The target is the polyketide cyclase / dehydrase and lipid transport protein from Actinomycetes, or possibly one domain of it.

Target sequence: MPLVDVLQETFVAAAPGLVADALAEPAVAADLWPELAVTVTQRRGLEGQRYVVRGAWIGTAELWLEPCADGVLVHSYLRLDPAAGPVSARAARREAARRRRTMRWGLWRHKDRIEAGRAPGTAAVGTMVDRTAR

Starting nanobody, numbered sequentially along the chain: QVQLVESGGGLVQAGGSLRLSCAASGFTDGVSTYNWFRRAPGKEREFVAAISRTGAFTFYTDSVQGRFTISRDHAKNTVSLQMNSLRPEDTAVYYCAAKEFFRGLGSYYWGQGTRVTVSA

Predicted structure:
């Protein structure tokens, strides 16, 4: 079991192709996983992409895209172990909590950008209808 | 062994209500979404409703919006579909379906279905 094991849900109210293209941009990975050396290992088109992580922490990440209704449910994964020596369970839990927060904020920013219809240099577009009952 | 078992189907008059239930077991990596689909006689299977693993997001096809409610009981690991204001057009076999994390791309695990008949 990886010491850092983070899974997040984010809904993006936009067409699947638009979401997939936007979330494939390198800047997205940099925002989700700052301080980590992240490289795309598999591009899966409308289903997202997989990454490998190297450095002080090693492991895998993924953006897995699941079309739902009029948008996309985005599942983000981060699975890491320390590259050198063991860390305490408390340190691992703190790192997982930090990564969970960073991933949530990063995905939320990109959700807002995509739902506003902004690509670099384009005007904002209004949001689609709210689809959650919460 | 992954299992999805539906219950609660039956015959009901138009305007009536019915509650479907789906018991889920055997998912080792967790479920990304729980779903209800339906197949009317002579038609293709169509999406009805979905709920995300955490319950934070629910989705409905347009024809059932406002009439059907999907919900999940995490303690019992069940998914329910409350169907109100039923119409003859809702007559179908209803299927519980789920996607499991880390397994199969775009693949669903399916229940056997429960029949709903709405009489005029």
């Amino acid at each position: 079991m990886p010491l850092v094991d983070v899974l997040q849900e984010t809904f993006v109210a936009a067409a699947p192709g638009l979401v997939a293209d936007a979330l494939a941009e390198p800047a997205v990975a940099a925002d989700l996983w700052p301080e980590l050396a992240v490289t795309v290992t598999q591009r899966r088109g409308l289903e997202g992409q997989r990454y490998v992580v190297r450095g002080a922490w090693i492991g895998t990440a993924e953006l897995w895209l699941e079309p739902c209704a009029d948008g996309v449910l985005v599942h983000s994964y981060l699975r890491l172990d320390p590259a050198a020596g063991p860390v305490s369970a408390r340190a691992a839990r703190r790192e997982a909590a930090r990564r969970r927060r960073t991933m949530r904020w990063g995905l939320w920013r990109h959700k807002d950008r995509i739902e506003a219809g902004r690509a670099p240099g384009t005007a904002a577009v209004g949001t689609m209808v709210d689809r959650t009952a919460r | 062994q992954v299992q999805l078992v539906e219950s609660g189907g039956g015959l009901v008059q138009a305007g009536g209500s019915l509650r479907l239930s789906c018991a889920a077991s055997g998912f080792t990596d967790g479920v990304s979404t729980y779903n209800w689909f339906r197949r009317a006689p002579g038609k293709e299977r169509e999406f009805v409703a979905a709920i995300s693993r955490t319950g934070a997001f629910t989705f409905y096809t347009d024809s059932v919006q406002g009439r059907f409610t999907i919900s999940r009981d995490h303690a019992k690991n069940t998914v329910s579909l409350q169907m109100n204001s039923l119409r003859p057009e809702d007559t179908a076999v209803y299927y519980c379906a789920a996607k499991e994390f880390f397994r199969g791309l775009g693949s669903y695990y399916w229940g056997q279905g429960t029949r709903v008949t709405v009489s005029a």

All structures and outcomes here are computed rather than measured, and real binding may differ.

## Trial 1: Position 99

K to R at position 99 in the binder is predicted to strengthen binding. The CDR3 lysine rests against target W64 and E66. Arginine keeps both contacts and adds a salt bridge to E66, while the pose shifts and binder F102 leaves target R79. A guanidinium group pairs well with a carboxylate, which probably explains the gain. R99 is carried forward.

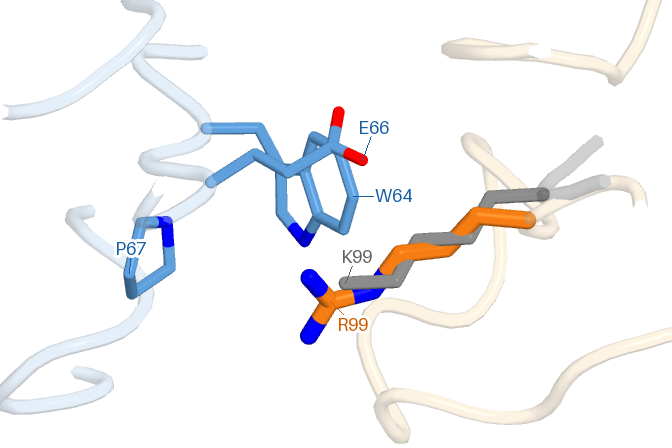
K to R at position 99, with the old side chain gray, the new one orange, and target W64, E66 and P67 blue. These views use one predicted model apiece and draw its polar contacts as dashes; the text goes by what most predictions agree on, which may be fewer bonds.

## Trial 2: Position 53

Predicted affinity for the variant with R to W at position 53 goes down. Either CDR2 residue contacts target L7, but tryptophan here loses the backbone hydrogen bond to target E9. That loss may be the cost, although contacts are also gained and lost elsewhere. The running best keeps R53.

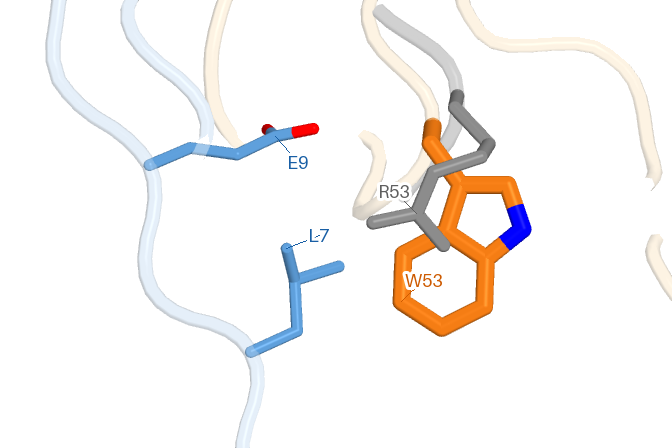
R to W at position 53 near target L7 and E9, with the old binder laid onto the new pose.

## Trial 3: Positions 104 and 107

Following G to S at position 104 and S to D at position 107, the target is expected to be bound better than by the running best. In CDR3, G104 only grazes target E47, S104 grazes R44 and E47, and neither residue at 107 holds a steady contact.

The benefit may be indirect. Binder R99 gains a hydrogen bond to the target's P67 backbone and binder L105 reaches E66, although S32 leaves target H75 and R99 leaves target W64. Neither mutation can be credited alone, and both are kept.

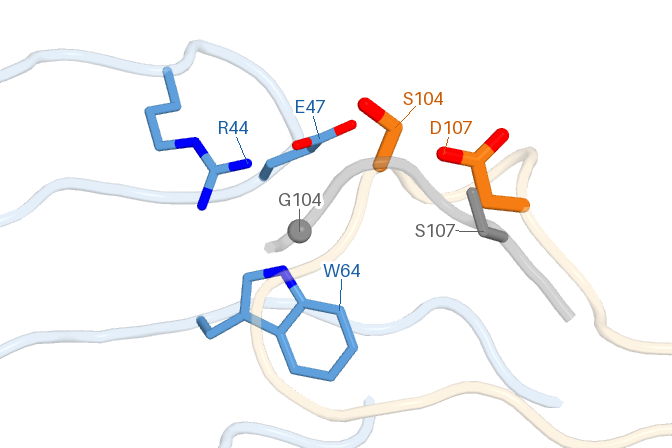
G to S at position 104 and S to D at position 107, with target R44, E47 and W64.

## Trial 4: Positions 32 and 99

If the binder takes S to F at position 32 and R to M at position 99, it is predicted to bind far less strongly. S32 in CDR1 hydrogen-bonds to target E66, and R99 forms a salt bridge with it. The variant cannot be placed reliably, plausibly because neither nonpolar replacement can satisfy that carboxylate. Both are dropped.

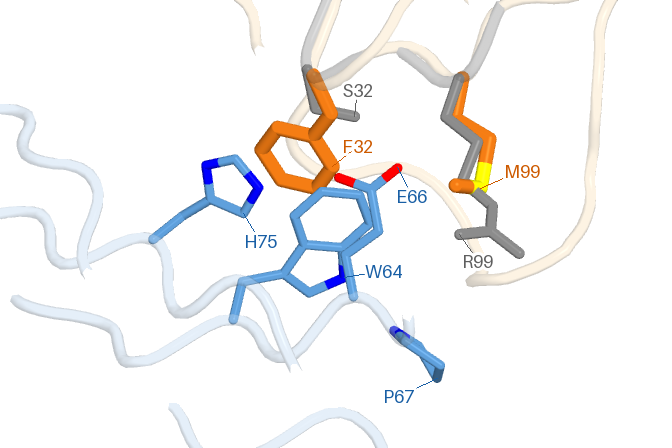
S to F at position 32 and R to M at position 99, laid onto the earlier pose, with target W64, E66, P67 and H75.

## Trial 5: Position 33

Following T to Y at position 33, the modelled binder binds much more weakly. This CDR1 threonine sits against target E66 and hydrogen-bonds to it. Tyrosine yields no trustworthy pose; its ring may be too bulky and its hydroxyl too distant to do the same job. T33 stays.

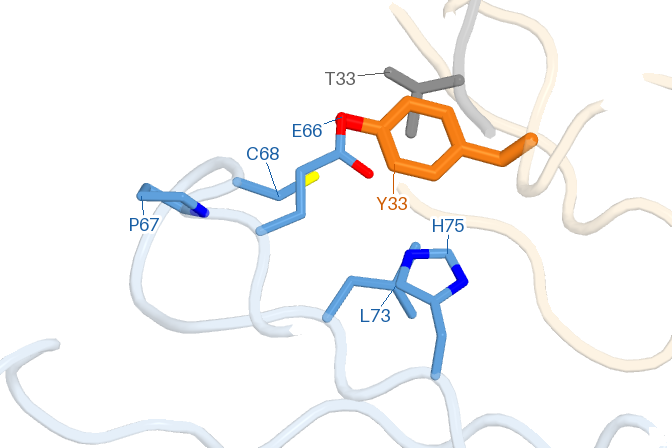
T to Y at position 33, with target E66, P67, C68, L73 and H75.

## Trial 6: Position 105

In silico, L to H at position 105 should lower affinity. The CDR3 leucine lies against target E47, W64, E66 and P67, with a backbone hydrogen bond to E47. Histidine holds none of these steadily, the pose shifts, and binder R99 loses its bond to P67. A polar ring seems a poorer fit for this patch, and L105 stays.

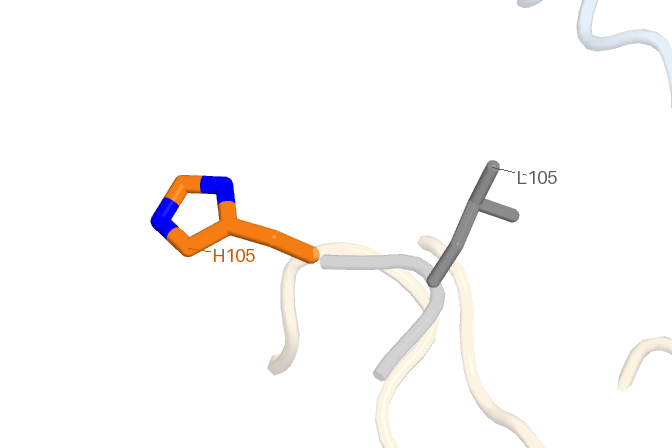
L to H at position 105, with the old binder laid onto the new pose and no target residue close enough to draw.

## Trial 7: Positions 53 and 105

R to I at position 53, together with L to I at position 105, is predicted to weaken binding greatly. I53 only brushes target L7 and E9, without the backbone bond to E9. I105 keeps most of leucine's contacts but loses target E66. Isoleucine's branching near the backbone may suit these loops poorly, though the two effects cannot be separated. Neither mutation is kept.

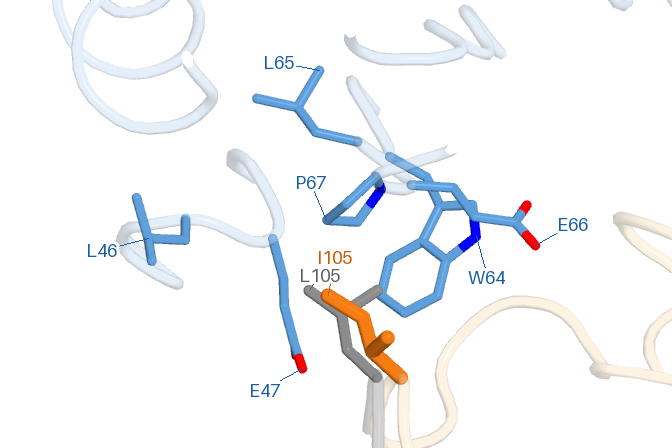
L to I at position 105, with target L46, E47 and W64 through P67.

## Trial 8: Positions 53 and 105

Predicted affinity for the variant with R to W at position 53 and L to P at position 105 goes up. W53 contacts target L7 and this time keeps the backbone bond to E9. P105 touches target E47 and P67, giving up W64, E66 and the bond to E47. The pose shifts, bringing binder S52 and F59 against target L73.

Proline may stiffen CDR3 in a way that accommodates tryptophan, but it is not tested alone. Since W53 fares worse by itself in trial 2, its effect appears to depend on context. Both mutations join the running best.

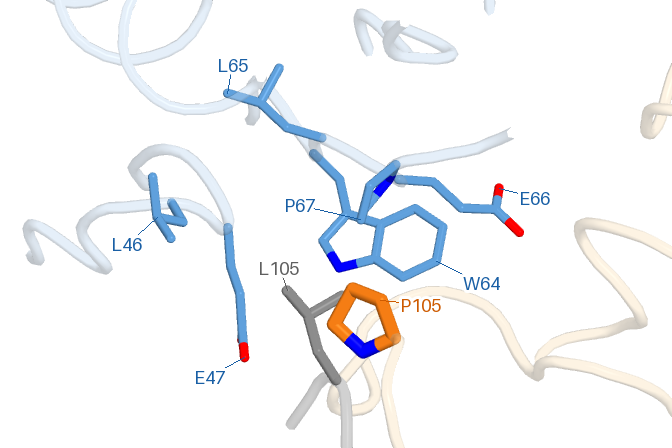
L to P at position 105, with target L46, E47 and W64 through P67.

## Trial 9: Position 102

Following F to N at position 102, the target is expected to be bound far worse than by the running best. The CDR3 phenylalanine nestles against target E62, W64 and Y77 and makes a backbone hydrogen bond to R44. Asparagine merely skims these residues. A small polar amide probably cannot replace a ring among aromatic neighbours, and F102 stays.

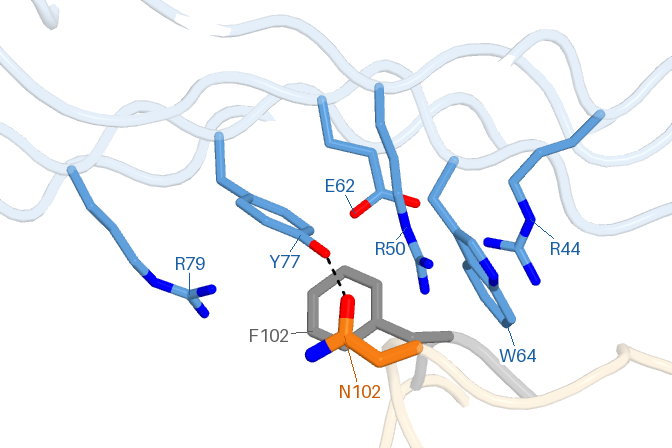
F to N at position 102, with target R44, R50, E62, W64, Y77 and R79.

## Trial 10: Position 108

If the binder takes Y to D at position 108, it is predicted to bind far less strongly. The CDR3 tyrosine hardly reaches target R134, and aspartate has no stable contact, so direct interactions explain little. The pose shifts, however, and binder T33, F59 and F101 lose packing against target E66, L73 and H75, respectively. Y108 may support the loop's shape, and it is retained.

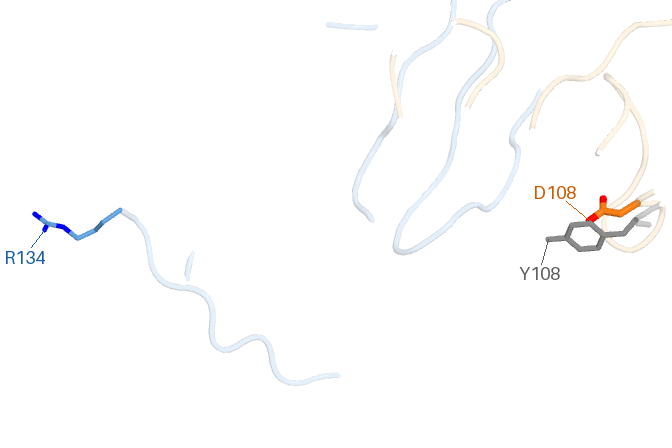
Y to D at position 108, with target R134.

## Trial 11: Position 104

Following S to R at position 104, the modelled binder binds more weakly. Both residues make only glancing contact with target E47, and the contacts do not explain the decline. Placing a positive charge near a glutamate does not guarantee a salt bridge. S104 stays.

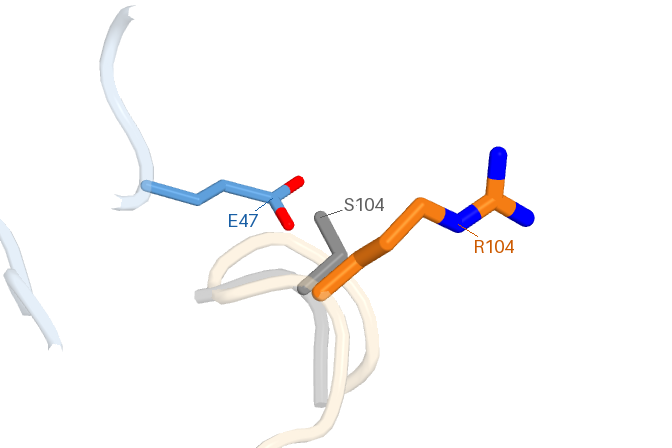
S to R at position 104, with target E47.

## Trial 12: Position 57

In silico, F to R at position 57 should lower affinity sharply. The CDR2 phenylalanine covers target E9, T10, F11 and L73, whereas the arginine variant has no dependable pose. Despite the nearby glutamate, this strand surface appears to prefer a nonpolar ring to a flexible charged chain. F57 stays.

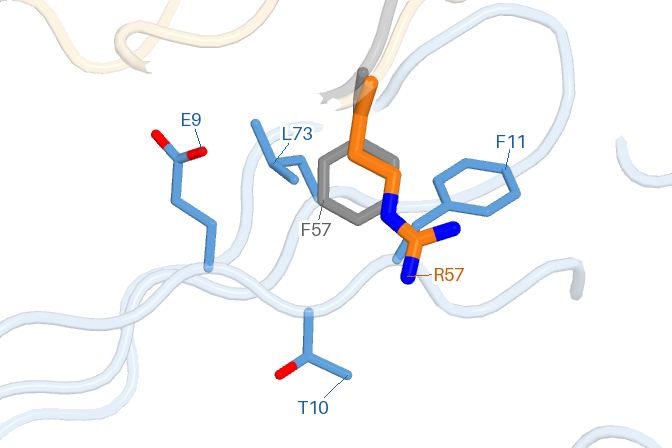
F to R at position 57, with target E9, T10, F11 and L73.

## Trial 13: Position 103

R to L at position 103 in the binder is predicted to weaken binding greatly. Both CDR3 residues make a backbone hydrogen bond to target W64, so the local contact offers no explanation. As the pose shifts, binder F102 gains a backbone bond to target R50, while W53 loses its own to target E9. Arginine's charge may suit this glutamate-rich face, and R103 is kept.

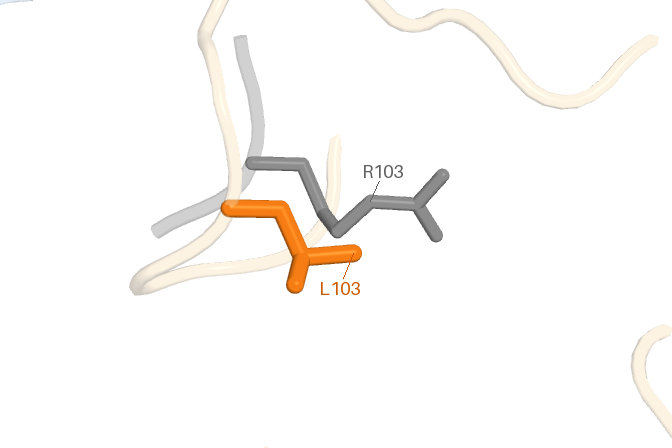
R to L at position 103, with no target residue close enough to draw.

## Trial 14: Positions 52 and 54

Predicted affinity for the variant with S to Y at position 52 and T to Y at position 54 falls steeply. Both original CDR2 residues hydrogen-bond to target E9, and S52 also touches target L73. The variant's placement is uncertain. Two large rings probably crowd a site where short hydroxyl side chains fit, though either alone might be responsible. Both mutations are discarded.

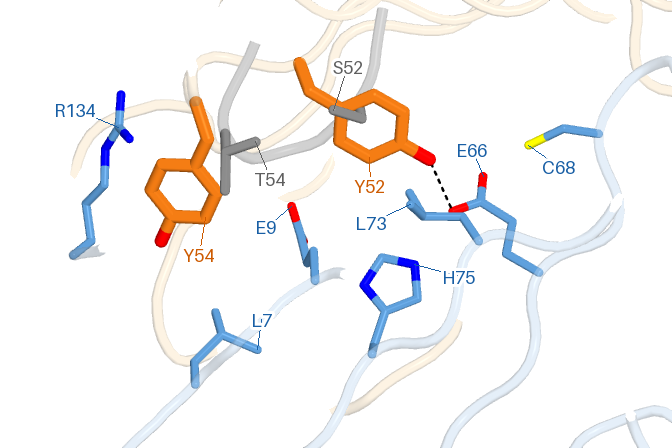
S to Y at position 52 and T to Y at position 54, with target residues including L7, E9 and L73.

## Trial 15: Positions 50 and 103

Following A to R at position 50 and R to N at position 103, the target is expected to be bound far worse than by the running best. Binder A50 in CDR2 scarcely meets target C68; arginine presses against it and hydrogen-bonds to the P67 backbone. At 103, the backbone bond moves from target W64 to target R50.

In the shifted pose, binder R99 loses its E66 packing and P67 bond, and F59 leaves target A69. The new arginine may compete with R99, but trial 13 suggests that losing R103 could suffice. Neither mutation is kept.

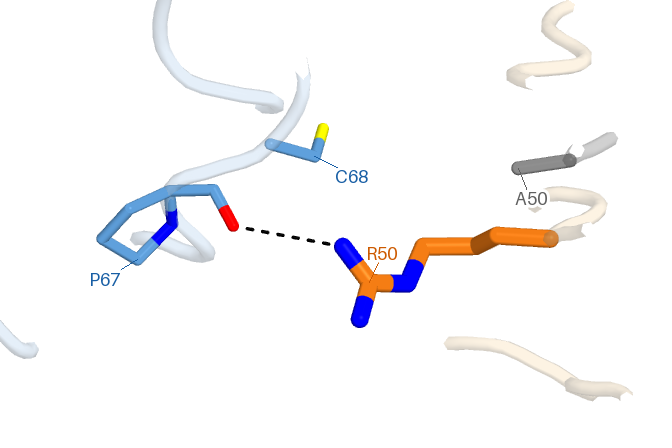
A to R at binder position 50, with target P67 and C68.

## Trial 16: Position 102

If the binder takes F to M at position 102, it is predicted to bind far less strongly. Methionine keeps target Y77 but loses E62, W64 and the backbone bond to R44. The pose shifts, and binder W53 loses its bond to target E9. Together with trial 9, this suggests that the site needs a broad, flat ring as well as hydrophobicity. F102 stays.

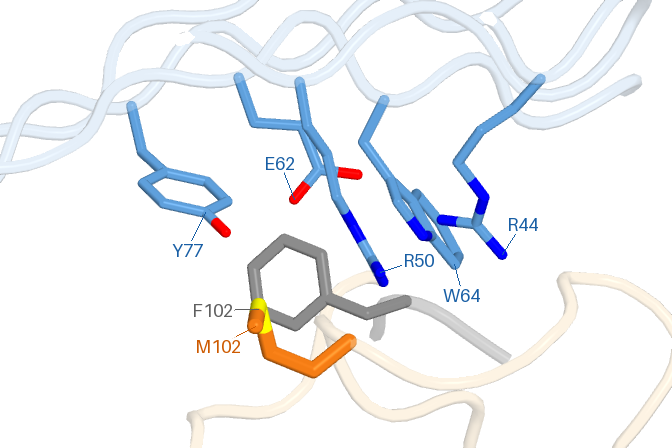
F to M at position 102, with target R44, R50, E62, W64 and Y77.

## Trial 17: Position 34

Following Y to M at position 34, the modelled binder binds more strongly. Neither CDR1 residue has a lasting target contact, but neighbouring T33 gains a backbone hydrogen bond to target E66. Methionine may let the loop settle more favorably against that glutamate. M34 is carried forward.

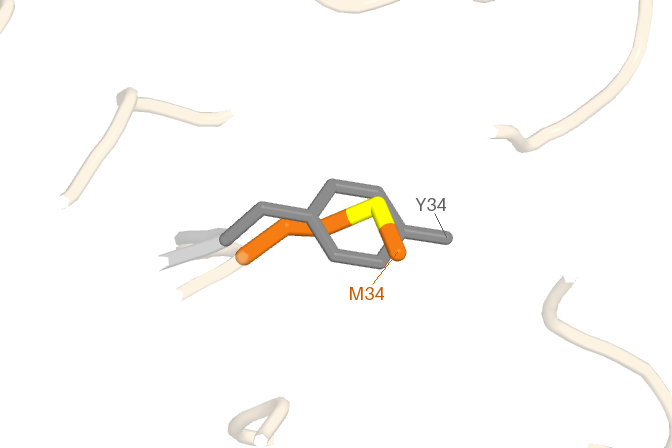
Y to M at position 34, with no target residue close enough to draw.

## The overall best design

The best design comes from trial 17 and is predicted to bind far better than the start, with a confidently modelled interface. Its new residues are M34, W53, R99, S104, P105 and D107.

Final sequence: QVQLVESGGGLVQAGGSLRLSCAASGFTDGVSTMNWFRRAPGKEREFVAAISWTGAFTFYTDSVQGRFTISRDHAKNTVSLQMNSLRPEDTAVYYCAAREFFRSPGDYYWGQGTRVTVSA

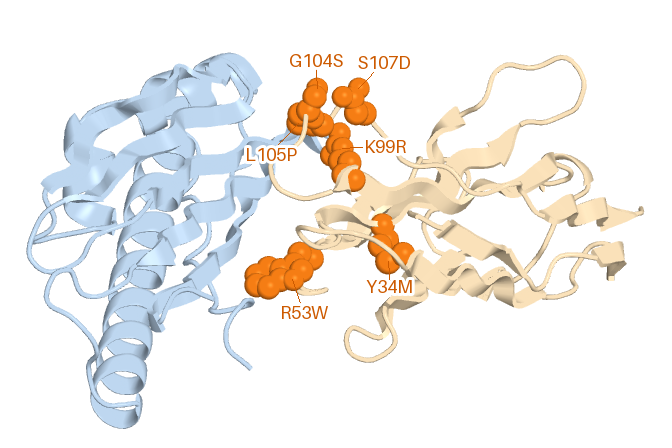
The whole final complex, with the target pale blue, the binder pale orange, and side chains that differ from the start as orange spheres.

## What this target wants

The predictions favor closely fitted polar partners for two target glutamates. E66 takes hydrogen bonds from binder S32 and T33 and a salt bridge from R99. E9 takes hydrogen bonds from the short hydroxyl residues S52 and T54, plus a backbone bond at position 53.

Around these, they favor aromatic rings on the target's strands. Binder F57 and F59 cover target F11 and L73, F101 meets L7, W64 and H75, and F102 meets E62, W64 and Y77. Mutations support the need for F57 and F102, while the case for F59 and F101 rests on contacts alone.

They also favor keeping binder R103 and Y108 and adopting M34, although these side chains make little direct contact. W53 with P105, and S104 with D107, are supported only as pairs; in the final model, S104 hydrogen-bonds to target E47.

The predictions disfavor bulky replacements for the small hydroxyl residues, loss of the rings at 57 and 102, arginine at 104, histidine at 105, and paired isoleucines at 53 and 105.